# Mutating a minibinder against an HTH deoR-type domain-containing protein

The target is an HTH deoR-type domain-containing protein from Bacillales, or possibly one domain of it.

Target sequence: MLPAERQQQILKWLEKEKTVTVSELSKRLDVSEMTIYRDIKPLIDQNKILKTSRGISFIQTSPILSQNCTYCYKDANTRHSVQLIKIDQTIEHNCCPHCGLLRYSDIEDQVSQIICKDFLSGTTISAKIAYYLIGADFHMNCCKPQAIVFESYKQIEQFQKGFGGSIFTFEEAISELKRRMKNPHSDHCSS

Starting binder: QSKEERLRELFKRLSEEGPEAFSKEEIKEYIALMKELYKQEKDEQRRQYLETLLNVFEYFERRQ

All structures and outcomes here come from comparing computed models, and none was measured.

## Step 1: S15L

Does S15L give better predicted affinity than the reference, the best design so far?

Prediction: No, poorer affinity. Binder Ser15, in helix 1, rests against target Ile87 and hydrogen-bonds to target Ser112. With leucine, the binder has no reliable placement, perhaps because this site needs a small side chain with a hydroxyl.

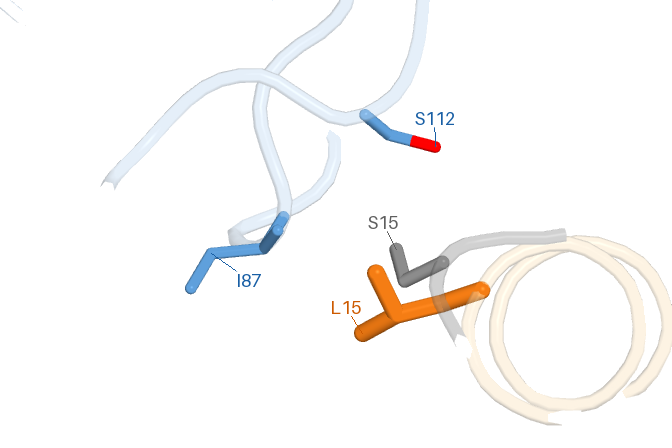
S15L near target Ile87 and Ser112, with the old side chain gray, the new one orange and target residues blue. These views use one predicted model apiece and draw its polar contacts as dashes; the text goes by what most predictions agree on, which may be fewer bonds.

## Step 2: L14E/L53M

For modelled binding, is L14E/L53M an upgrade or a downgrade?

Prediction: A downgrade. Binder Leu14 lies against target Gln113, and binder Leu53 against target Ile91. The variant's position is uncertain, and either the new charge or the longer methionine could be responsible.

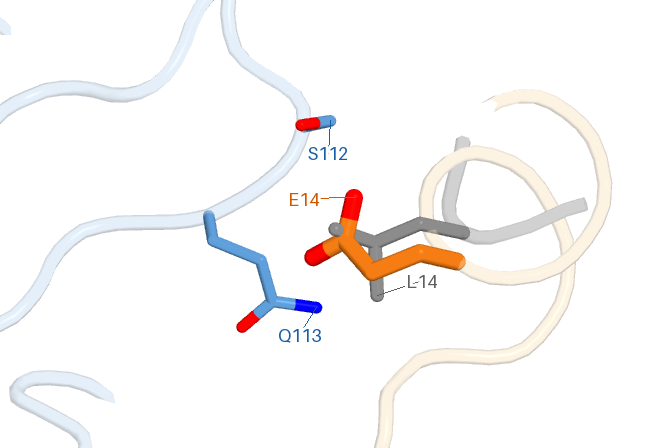
L14E beside target Ser112 and Gln113.

## Step 3: T52S

Is T52S expected to bind more strongly or more weakly than the reference?

Prediction: More strongly, so it becomes the reference. In helix 3, binder Thr52 touches target Ile91, whereas serine hydrogen-bonds to target Gln83 and meets Ile85 on the same strand. Binder Phe11 gains target Ile87 and Ser112, and binder Arg46 bonds to target Gln89, although binder Tyr49 and Leu53 lose contacts. Dropping the methyl group may let the helix settle differently.

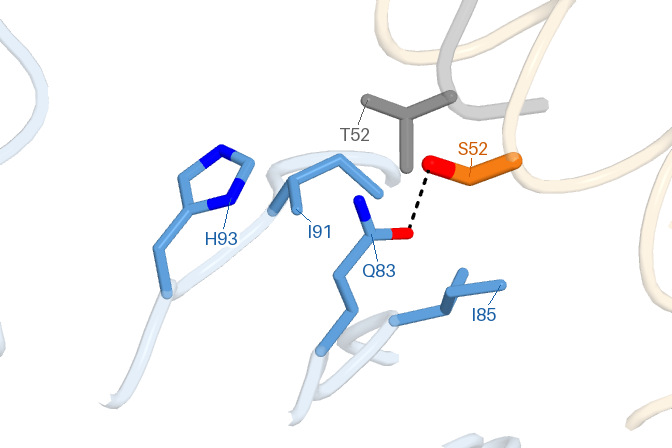
T52S among target Gln83, Ile85, Ile91 and His93.

## Step 4: Y59Q

Does Y59Q improve on the reference's predicted affinity?

Prediction: No, affinity is far poorer. Binder Tyr59 covers target Ile125, Ser126 and Ile129, and the glutamine variant cannot be placed confidently. This version of the binder may depend on the ring's packing.

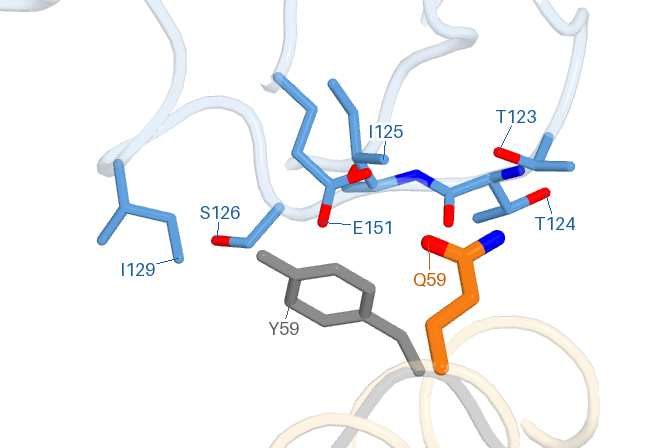
Y59Q overlaid on the reference pose, with target Thr123, Thr124, Ile125, Ser126, Ile129 and Glu151.

## Step 5: R8Q/S15T/M34L

Is R8Q/S15T/M34L an upgrade or a downgrade for computed binding?

Prediction: A large upgrade, and all three mutations are kept. Binder Arg8 only grazes target Gln89, while glutamine hydrogen-bonds to it. Binder Thr15 preserves the bond to target Ser112 and adds packing there, plausibly through its methyl group. Binder position 34, in helix 2, makes no lasting contact before or after. Binder Gln48 also gains a hydrogen bond to target His93. No single mutation can take the credit.

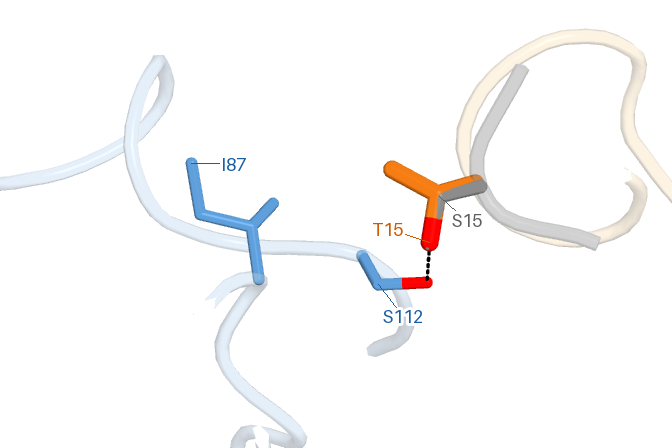
S15T beside target Ile87 and Ser112.

## Step 6: Y59Q

On this reference, does Y59Q make a stronger or weaker predicted binder?

Prediction: Stronger, and it is carried forward. Binder Gln59 keeps tyrosine's contact with target Ile125 but gives up target Ser126 and Ile129, which does not explain the gain. The contrast with step 4 suggests that the intervening mutations make the ring dispensable.

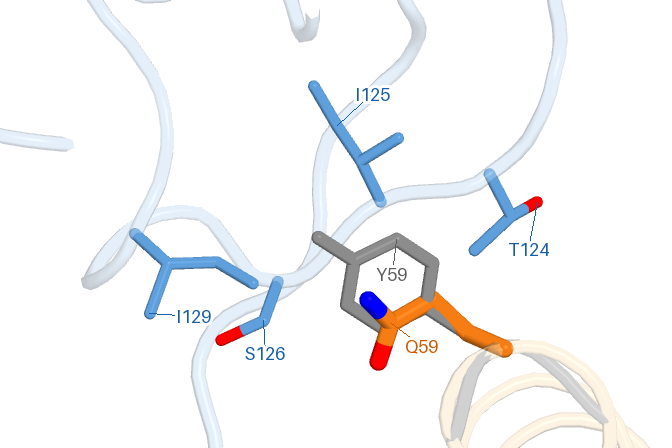
Y59Q, with the old binder overlaid on the new pose, near target Thr124, Ile125, Ser126 and Ile129.

## Step 7: L53V

Does L53V give better modelled affinity than the reference?

Prediction: No, far poorer affinity. Binder Leu53 makes a hydrophobic contact with target Ile85, and valine leaves no dependable pose. Being shorter and branched near the backbone, valine may fall short of the target or suit the helix less.

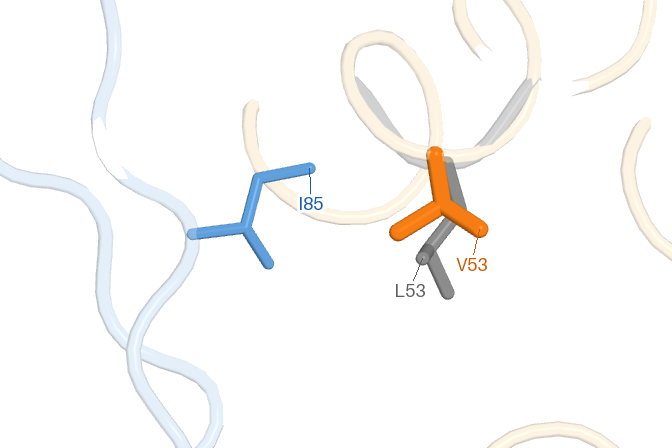
L53V overlaid on the reference pose, with target Ile85.

## Step 8: F60H

For predicted binding, is F60H an upgrade or a downgrade?

Prediction: A large downgrade. Binder Phe60 just brushes target Gln113, and histidine finds no steady partner. The binder shifts, separating its Arg46, Asn55 and Arg62 from target Gln89, Thr124 and Glu151, respectively. The cost probably comes from this shift, which the local contacts do not explain.

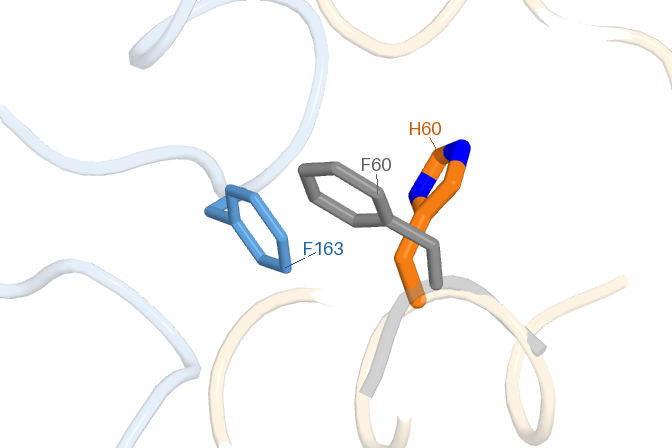
F60H, with the old binder overlaid on the new pose, near target Phe163.

## Step 9: Q48L/L53R

Is Q48L/L53R modelled as a stronger or weaker binder than the reference?

Prediction: Much weaker. Binder Gln48 skims target Gln67, Ile91 and His93, while binder Leu53 presses on target Ile85. The variant has no convincing placement. A charge facing isoleucine is a plausible cause, but losing the polar glutamine may also matter.

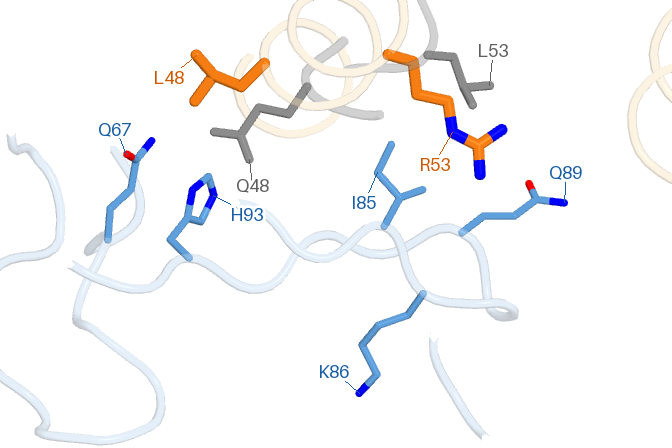
Q48L/L53R overlaid on the reference pose, with target Gln67, Ile85, Lys86, Gln89 and His93.

## Step 10: R46P/R63G

Does R46P/R63G improve the computed affinity?

Prediction: No, it is far poorer. Binder Arg46 hydrogen-bonds to target Gln89, and binder Arg63 touches target Ile129 and forms a salt bridge with target Glu151. The variant's pose is unresolved. Neither replacement can mimic arginine, and both tend to destabilize helices, so either could contribute.

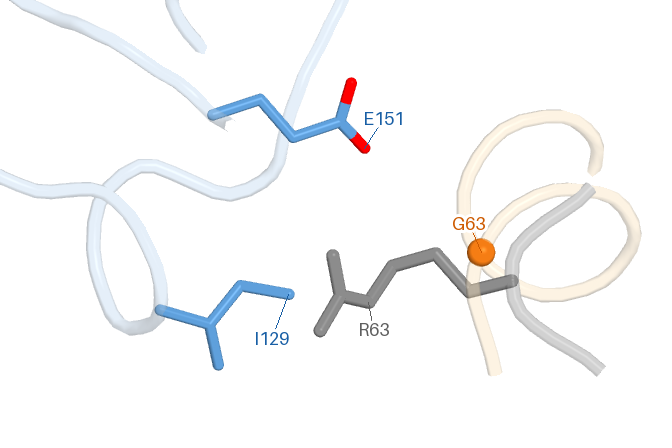
R63G overlaid on the reference pose, with target Ile129 and Glu151.

## Step 11: L14E/Q48E

Is L14E/Q48E an upgrade or a downgrade for expected binding?

Prediction: A large downgrade. Binder Leu14 leans on target Gln113, and binder Gln48 lightly meets target Gln67, Ile91 and His93. With both glutamates, no trustworthy pose emerges. Together with step 2, this casts suspicion on L14E, though it is never tested alone.

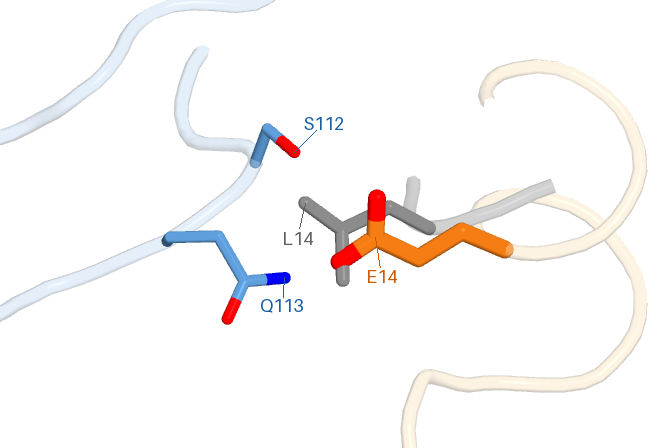
L14E overlaid on the reference pose, with target Ser112 and Gln113.

## Step 12: R46K/L54W/E58F

Is R46K/L54W/E58F a stronger or weaker predicted binder than the reference?

Prediction: Much weaker. Binder Lys46 loses arginine's hydrogen bond to target Gln89. Binder positions 54 and 58 previously had no steady partners, but now both aromatic rings reach target Asn47, and the tryptophan also meets target Ile59. This packing lies outside the main site and may either fail to offset the lost bond or do harm itself.

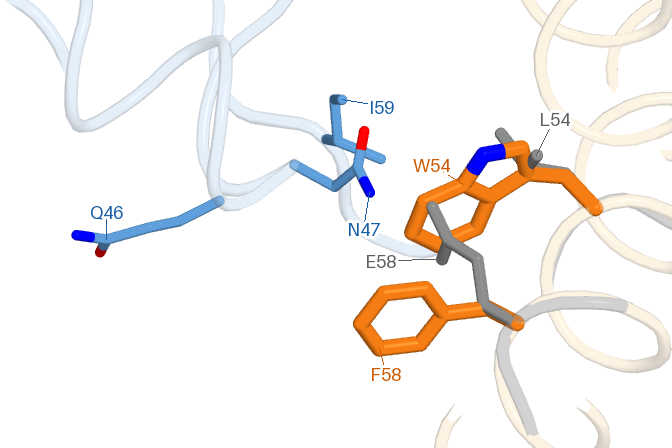
L54W/E58F, with the old binder overlaid on the new pose, near target Gln46, Asn47 and Ile59.

## Step 13: Q8N

Does Q8N give better predicted affinity than the reference?

Prediction: No, about equal affinity, so binder Gln8 stays. Both side chains hydrogen-bond to target Gln89, suggesting that an amide of either length serves.

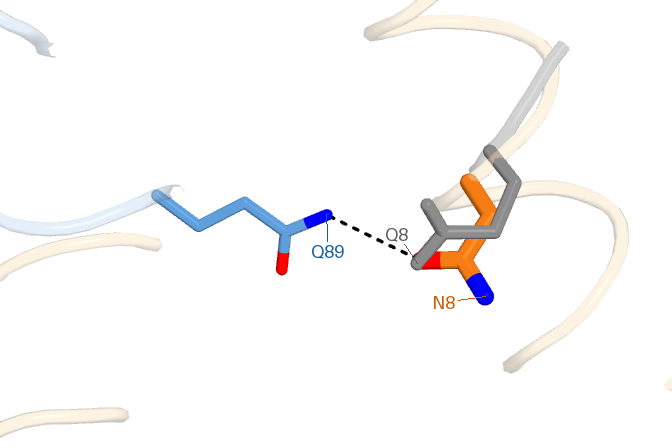
Q8N beside target Gln89.

## Step 14: R47K/E51K

For modelled binding, is R47K/E51K an upgrade or a downgrade?

Prediction: A large downgrade. Neither Arg47 nor Glu51 of the binder consistently touches the target, so contacts cannot explain why the pose becomes uncertain. The charge reversal at position 51 might upset electrostatics along helix 3.

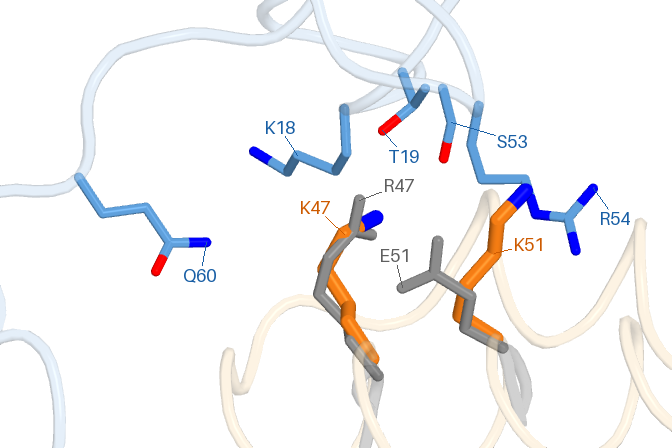
R47K/E51K overlaid on the reference pose, with target Lys18, Thr19, Ser53, Arg54 and Gln60.

## Step 15: Q59S/F60Y

Is Q59S/F60Y expected to be a stronger or weaker binder?

Prediction: Neither, about on par, and the reference stands. Binder Ser59 keeps the contact with target Ile125, adding packing and a hydrogen bond to the backbone at target Ser126. Binder Tyr60 trades a faint contact with target Gln113 for target Ser126 and Ile129. Binder Leu14 and Pro19 gain contacts with target Gln113, while binder Arg63 swaps its salt bridge with target Glu151 for a bond to target Ile129's backbone. Gains and losses appear to cancel.

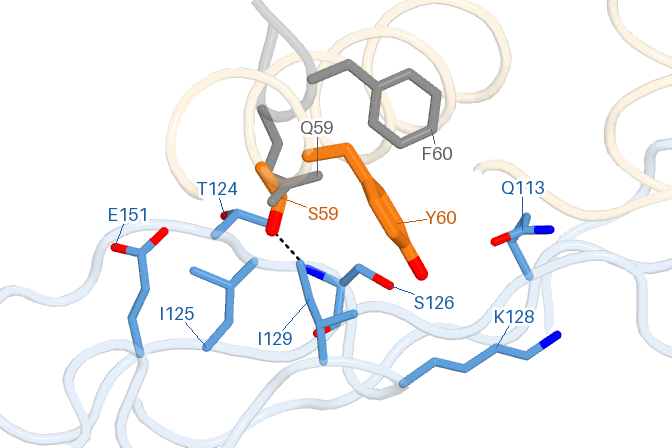
Q59S/F60Y among target Gln113, Thr124, Ile125, Ser126, Lys128, Ile129 and Glu151.

## Step 16: R62K

Does R62K improve on the reference's computed affinity?

Prediction: No, affinity is far poorer. Binder Arg62 hydrogen-bonds to target Thr124's backbone and forms a salt bridge with target Glu151. Lysine keeps the charge but yields no reliable pose, suggesting that arginine's broad guanidinium group is needed to engage both partners.

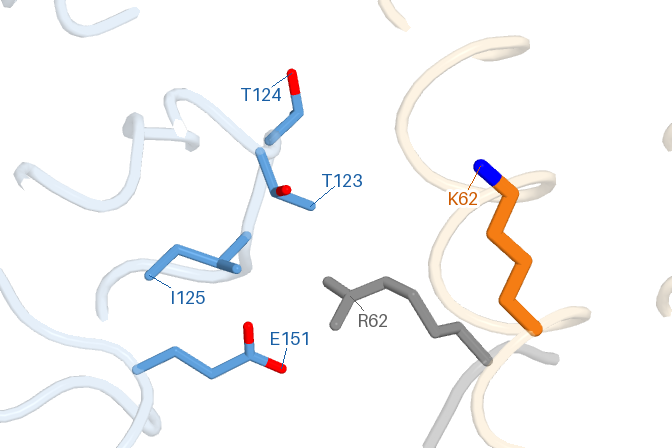
R62K near target Thr123, Thr124, Ile125 and Glu151.

## Step 17: R47K/F60A

For predicted binding, is R47K/F60A an upgrade or a downgrade?

Prediction: An upgrade, and both mutations are kept. Binder position 47 stays free of steady contacts, and binder Ala60 gives up phenylalanine's light touch on target Gln113. The backbone of binder Leu14 gains a hydrogen bond to that glutamine, while binder Gln59 leaves target Ile125. Alanine may allow a small readjustment, but the two mutations' effects cannot be separated.

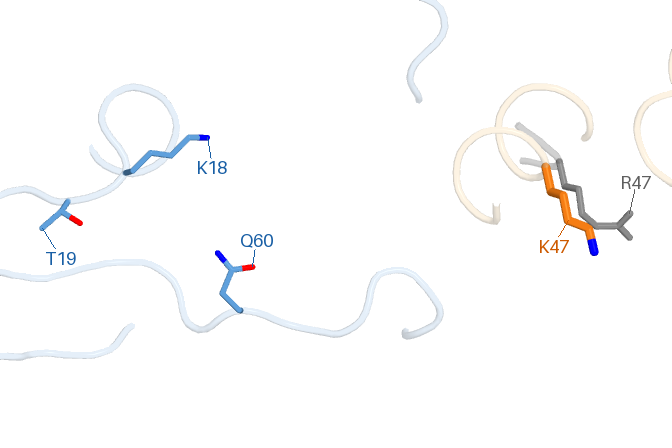
R47K with target Lys18, Thr19 and Gln60.

## The design with R8Q/S15T/M34L/R47K/T52S/Y59Q/F60A

The best design combines steps 3, 5, 6 and 17. It has a confidently modelled interface and is predicted to bind far better than the starting binder.

Final binder: QSKEERLQELFKRLTEEGPEAFSKEEIKEYIALLKELYKQEKDEQRKQYLESLLNVFEQAERRQ

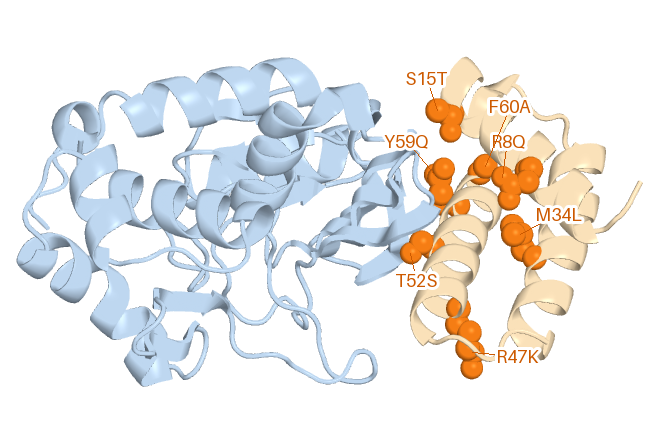
The final complex, with the target pale blue, the binder pale orange and side chains that differ from the start as orange spheres.

## What the target wants from a binder

The predictions favor hydrophobic packing over target Ile85, Ile87 and Ile91, supplied by binder Phe11, Tyr49 and Leu53, with binder Leu14 and Val56 against target Gln113.

Around this patch, they favor small hydroxyl side chains: binder Thr15 for target Ser112 and binder Ser52 for target Gln83. An amide at binder position 8 and arginine at 46 hydrogen-bond to target Gln89, as binder Gln48 does to target His93. Binder position 62 calls for arginine to link target Thr124 and Glu151, while binder Arg63 rests on target Ile129. With the other retained mutations present, binder positions 59 and 60 need no aromatic ring.

On the binder, the predictions disfavor leucine at 15, valine at 53, histidine at 60 and lysine at 62. Combined mutations also argue, less certainly, against charges at 14 and 53, lysine at 51, helix breakers at 46 and 63, and large aromatics at 54 and 58.